Designing a minibinder against a glutathione transferase

The target is a glutathione transferase from the plant order Poales.

Target sequence: MPKDPYDLAQARFWAKFADDKGTMSLLHVFSKEGEVQQKAVEEAREVFKTLEQALEGKKFFGGNCINYLDLAIGWYAFWLPIIEETANVSMVDDANAPLLKAWLGRFLEVDVIKSILPPRDKTSEMSKIRRNQLLSNMP

Starting binder: MDPLEIIILVLRLQIKPAAIFLDSDKAKEIIEMLLKPVLKFLNDEIKKAKKKDDEDDDSKDEIKKIEKAMDKAEDMFDDAMDDIDD

All structures and binding effects described here are predictions, and none has been measured.

Would Leu22→Trp, in the loop between the binder's first two helices, outcompete the starting design, our initial reference? No, it is predicted to lose. Leucine nestles against target Trp79, Met126 and Ser127, whereas tryptophan only grazes target Arg130. The large ring probably cannot fit where leucine sits.

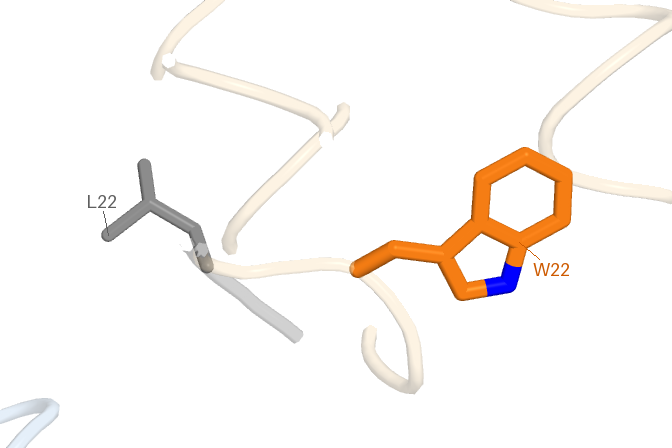
Leu22→Trp with the old binder overlaid on the new pose, old side chain gray and new orange; target residues, blue in the close-ups, are too distant to appear here. Throughout, dashed lines are the polar contacts of just the one model drawn; only those that persist from model to model count as bonds in the text.

How would you describe the impact of Gln14→Trp/Phe21→Tyr/Asp23→Trp on binding? Negative, the prediction suggests. In the binder's first helix, Trp14 finds new neighbors but gives up glutamine's hydrogen bond to target Trp79, while Tyr21 loses touch with target Phe30 and Trp79. In the loop, Trp23 drops a hydrogen bond to target Gln133. No single replacement can be blamed.

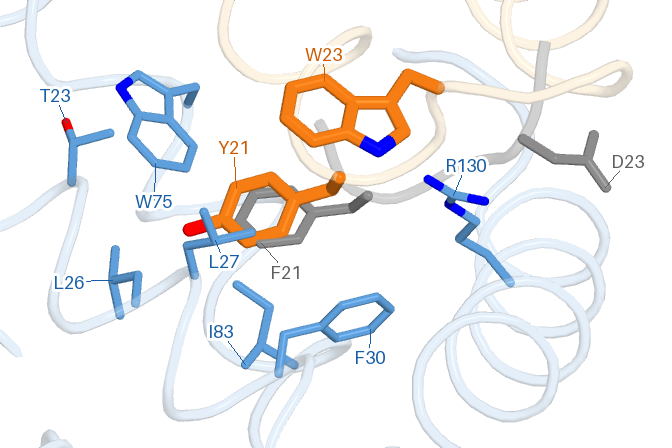
Phe21→Tyr/Asp23→Trp with target Leu26, Phe30, Trp75, Ile83 and Arg130.

True or false: the Phe21→Leu mutant binds less tightly than the reference. True, and by a wide predicted margin. Phenylalanine sits among target Leu26, Phe30, Trp75, Trp79 and Ile83, and with leucine no reliable binding arrangement emerges. This hydrophobic pocket seems to need more than a smaller, nonaromatic side chain can offer.

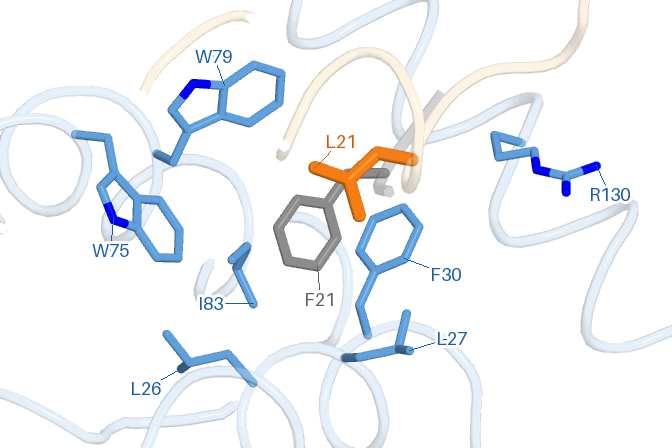
Phe21→Leu with target Leu26, Phe30, Trp75, Trp79 and Ile83.

Would you regret ordering Ile7→Ala, in the first helix? Not really; predicted binding is about the same, so the reference stays. Isoleucine rests on target Val112 and Ile116, which alanine hardly reaches. That packing appears dispensable.

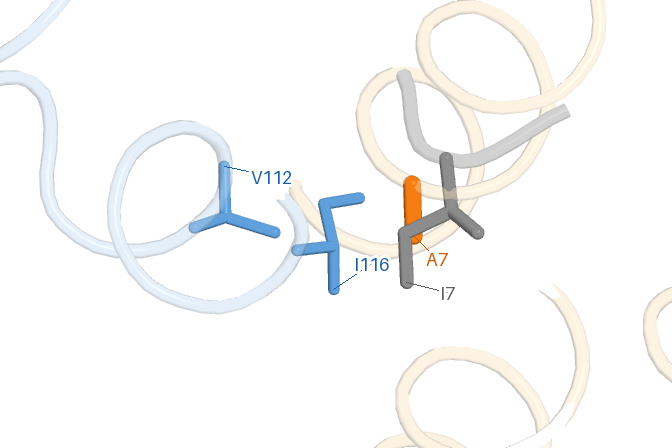
Ile7→Ala with target Val112 and Ile116.

Would Met1→Thr/Ile6→Phe/Glu29→Ser make the binder better? Probably not; it looks far worse in the prediction. In the reference, terminal Met1 touches target Asn67 and Leu71, first-helix Ile6 lies against target Leu71 and Val112, and second-helix Glu29 forms a salt bridge with target Lys122. The mutant has no dependable modelled position, so the cause cannot be traced.

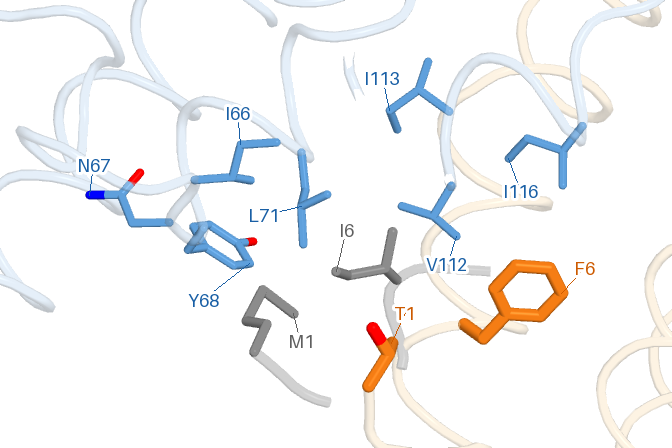
Met1→Thr/Ile6→Phe with target Asn67, Leu71 and Val112.

Would Lys26→Gln, early in the second helix, outcompete the reference? Yes, it is predicted to, and it becomes the new reference. Glutamine keeps lysine's packing against target Met126 and adds a hydrogen bond to that residue's backbone. Removing a positive charge near target Arg130 may also help.

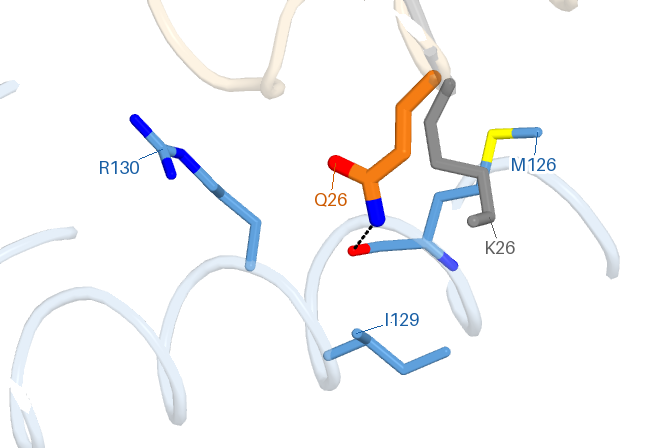
Lys26→Gln with target Met126, Ile129 and Arg130.

What impact does Asp44→Lys, further along the second helix, have on binding? A negligible one, as computed, and it is not kept. Neither side chain makes lasting contact with the target, which probably explains why reversing the charge matters so little.

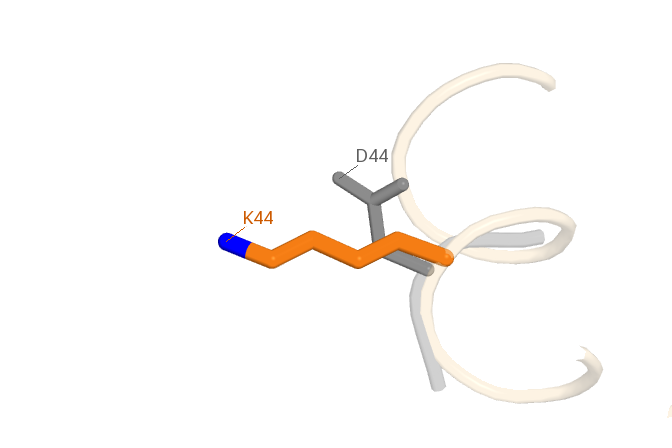
Asp44→Lys, with no target residue near enough to show.

True or false: Phe41→Leu, also in the second helix, weakens binding. False; predicted binding is roughly equal, and Phe41 stays. The ring leans on target Val112, while leucine merely brushes target Ser115. Unlike binder Phe21, this aromatic residue seems to contribute little.

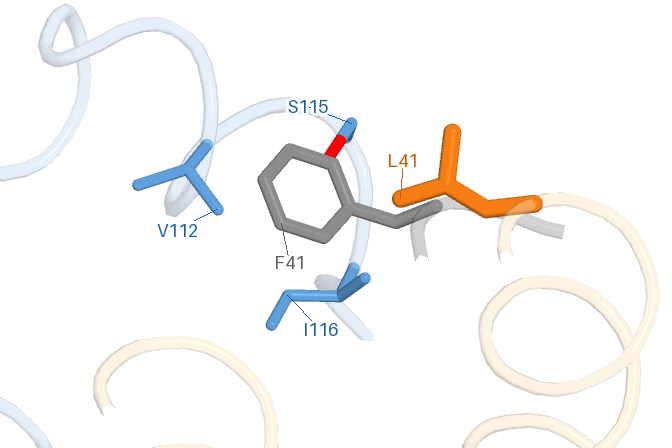
Phe41→Leu with target Val112, Ser115 and Ile116.

Is Leu22→Ile an order you would regret? Probably; predicted binding gets much worse. Isoleucine still touches target Trp79 and Met126 and adds Ser127, so its own contacts do not explain the drop. Elsewhere, binder Lys16 loses its salt bridge to target Asp19, and binder Asp23 leaves target Arg130. Branching next to the backbone may disturb the loop. Together with the tryptophan result, this suggests that leucine's particular shape matters.

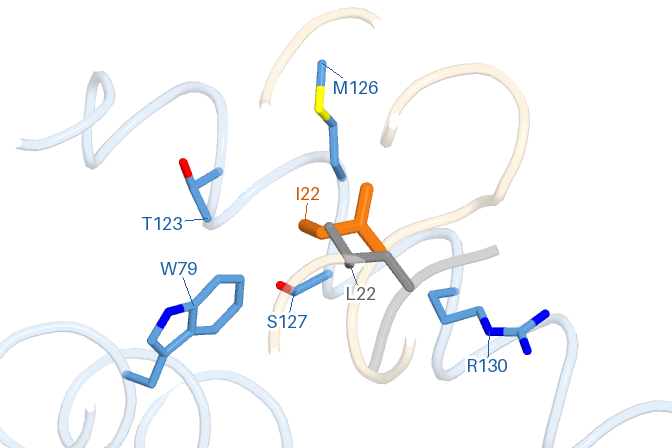
Leu22→Ile with target Trp79, Met126, Ser127 and Arg130.

Would Met1→Arg improve the binder? Probably not; the prediction looks unchanged, and Met1 remains. In the current reference, methionine touches target Ile66, Leu71 and Val112, while arginine finds no stable partner. Chain ends are often mobile, which may make these contacts cheap to lose.

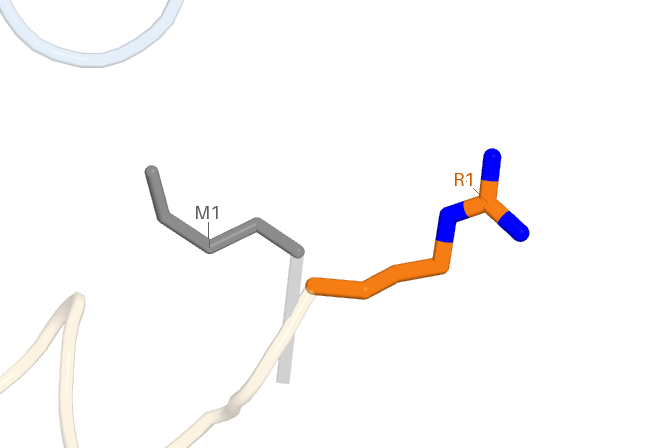
Met1→Arg with the old binder overlaid on the new pose and no target residue near enough to show.

Would Arg12→Phe/Leu13→Thr/Gln14→Met, all in the first helix, outcompete the reference? Plausibly not; they are predicted to be evenly matched, and the reference stands. Phe12 loses arginine's contact with target Leu71 and Ala72. Thr13 gives up leucine's contacts with target Trp75 and Trp79, but touches Ala72 and hydrogen-bonds to the Leu71 backbone. Met14 trades a hydrogen bond to target Trp79 for wider aromatic packing. Gains and losses may cancel.

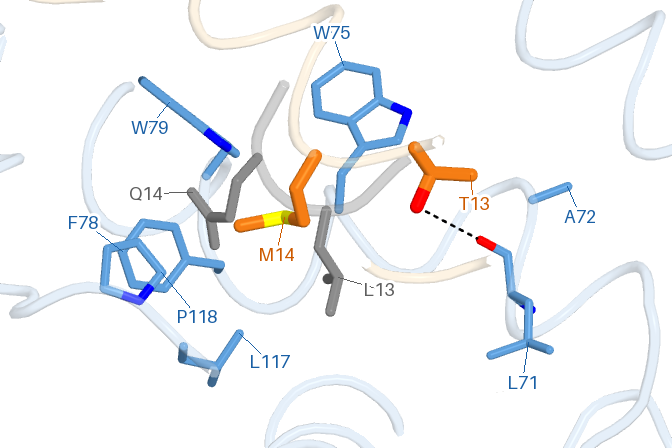
Leu13→Thr/Gln14→Met with target Leu71, Ala72, Trp75, Phe78 and Trp79.

How would you describe the effect of Pro17→Arg, in the same helix? Positive, according to the prediction, so it joins the reference. Arginine preserves proline's packing on target Trp75 and Trp79 and adds a salt bridge to target Asp19. Its long stem can lie along the rings while its charged tip reaches the acid, a likely source of the gain.

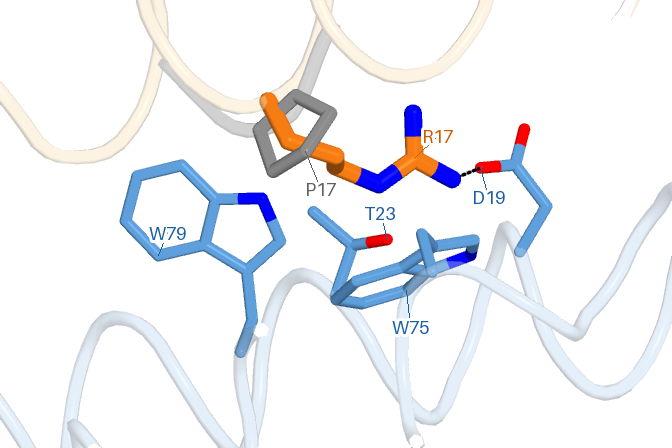
Pro17→Arg with target Asp19, Thr23, Trp75 and Trp79.

True or false: Pro37→Tyr, in the second helix, loosens binding. False; it is predicted to bind more tightly and is carried forward. Proline scarcely reaches target Ser115 and Ile116, whereas tyrosine spreads across target Ile116, Leu117, Pro118 and Pro119. The ring probably covers a nonpolar surface that proline leaves underused.

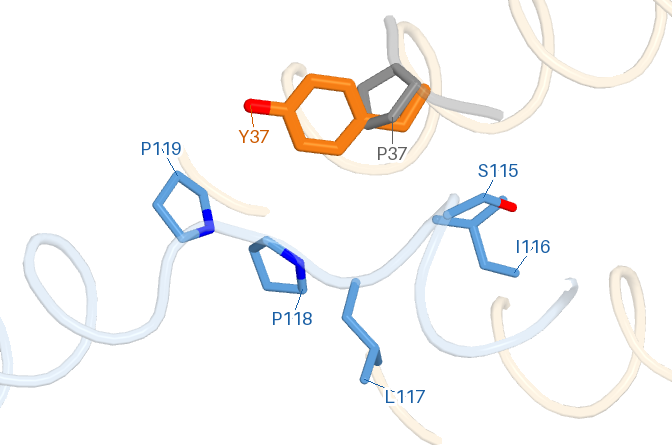
Pro37→Tyr with target residues Ser115 through Pro119.

Would you regret ordering Ile7→Ala/Glu29→Ile/Ile30→Glu? No, predicted binding improves, and all three enter the reference. Ala7 keeps contact with target Ile116 but loses Val112. In the second helix, Ile29 gives up the salt bridge to target Lys122 while staying against Met126. Glu30 sheds isoleucine's packing on target Pro118 and Met126 but gains a hydrogen bond to Thr123. Ile7→Ala alone made little difference earlier, hinting that the other two matter more, though neither is tested separately.

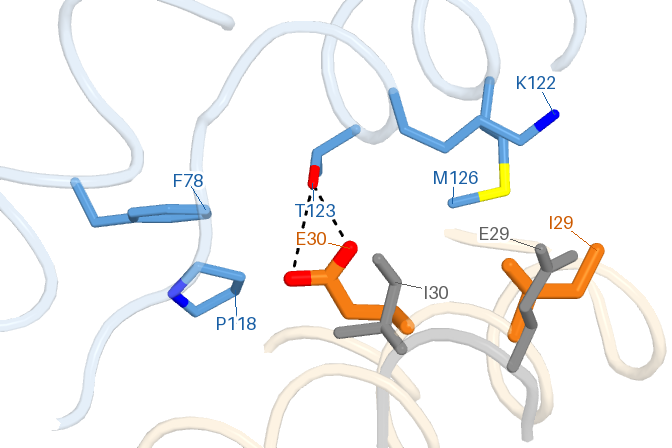
Glu29→Ile/Ile30→Glu with target Pro118, Lys122, Thr123 and Met126.

Would Leu9→Ile, in the first helix, make the binder better? Probably not; computed binding looks unchanged, so Leu9 stays. Both side chains rest on target Leu71, and isoleucine also reaches target Tyr68. An extra contact need not bring a benefit.

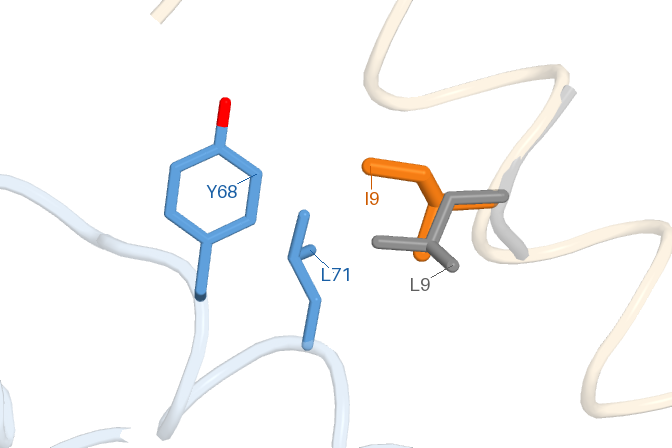
Leu9→Ile with target Tyr68 and Leu71.

Would Ile20→Leu, near the end of that helix, outcompete the reference? Plausibly not; the prediction has them level, and Ile20 is retained. Leucine keeps the contact with target Leu27 but loses Thr23, as does binder Arg17 its hydrogen bond to that threonine. These losses appear tolerable.

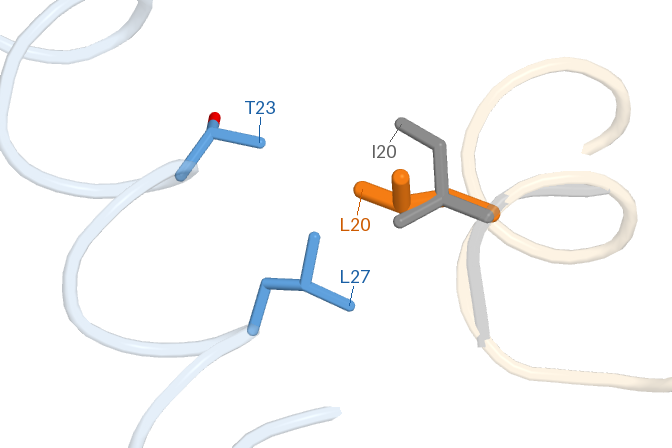
Ile20→Leu with target Thr23 and Leu27.

The best design overall carries Ile7→Ala/Pro17→Arg/Lys26→Gln/Glu29→Ile/Ile30→Glu/Pro37→Tyr. It is predicted to bind far better than the starting design, with a confidently modelled interface.

Final binder: MDPLEIAILVLRLQIKRAAIFLDSDQAKIEIEMLLKYVLKFLNDEIKKAKKKDDEDDDSKDEIKKIEKAMDKAEDMFDDAMDDIDD

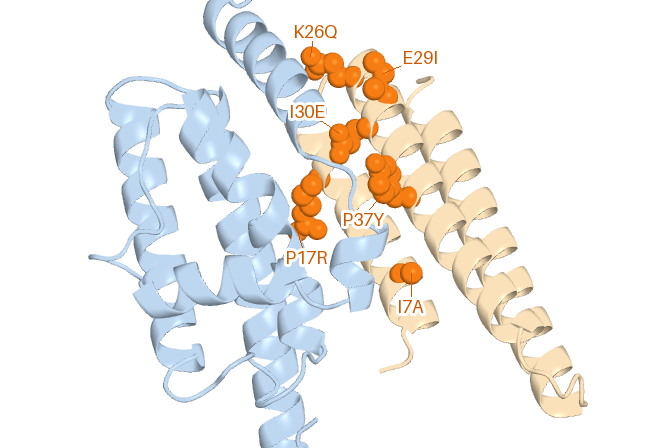
The final complex, with the target pale blue, the binder pale orange and the side chains that differ from the start as orange spheres.

So what does this target want from a binder? The predictions favor phenylalanine at binder position 21, in the pocket around target Phe30, Trp75 and Trp79, and leucine at 22, against target Trp79 and Met126. Around that core, they favor arginine at 17 to reach target Asp19, glutamine at 26 to bond with the target's Met126 backbone, and tyrosine at 37 to cover target Ile116 through Pro119. Isoleucine at 29 and glutamate at 30 are favored as part of a combined change.

Binder positions 1, 7, 9, 20, 41 and 44 tolerate the single replacements tried, without predicted gain. The predictions argue against shrinking Phe21 to leucine, swapping Leu22 for tryptophan or even isoleucine, and using either Gln14→Trp/Phe21→Tyr/Asp23→Trp or Met1→Thr/Ile6→Phe/Glu29→Ser.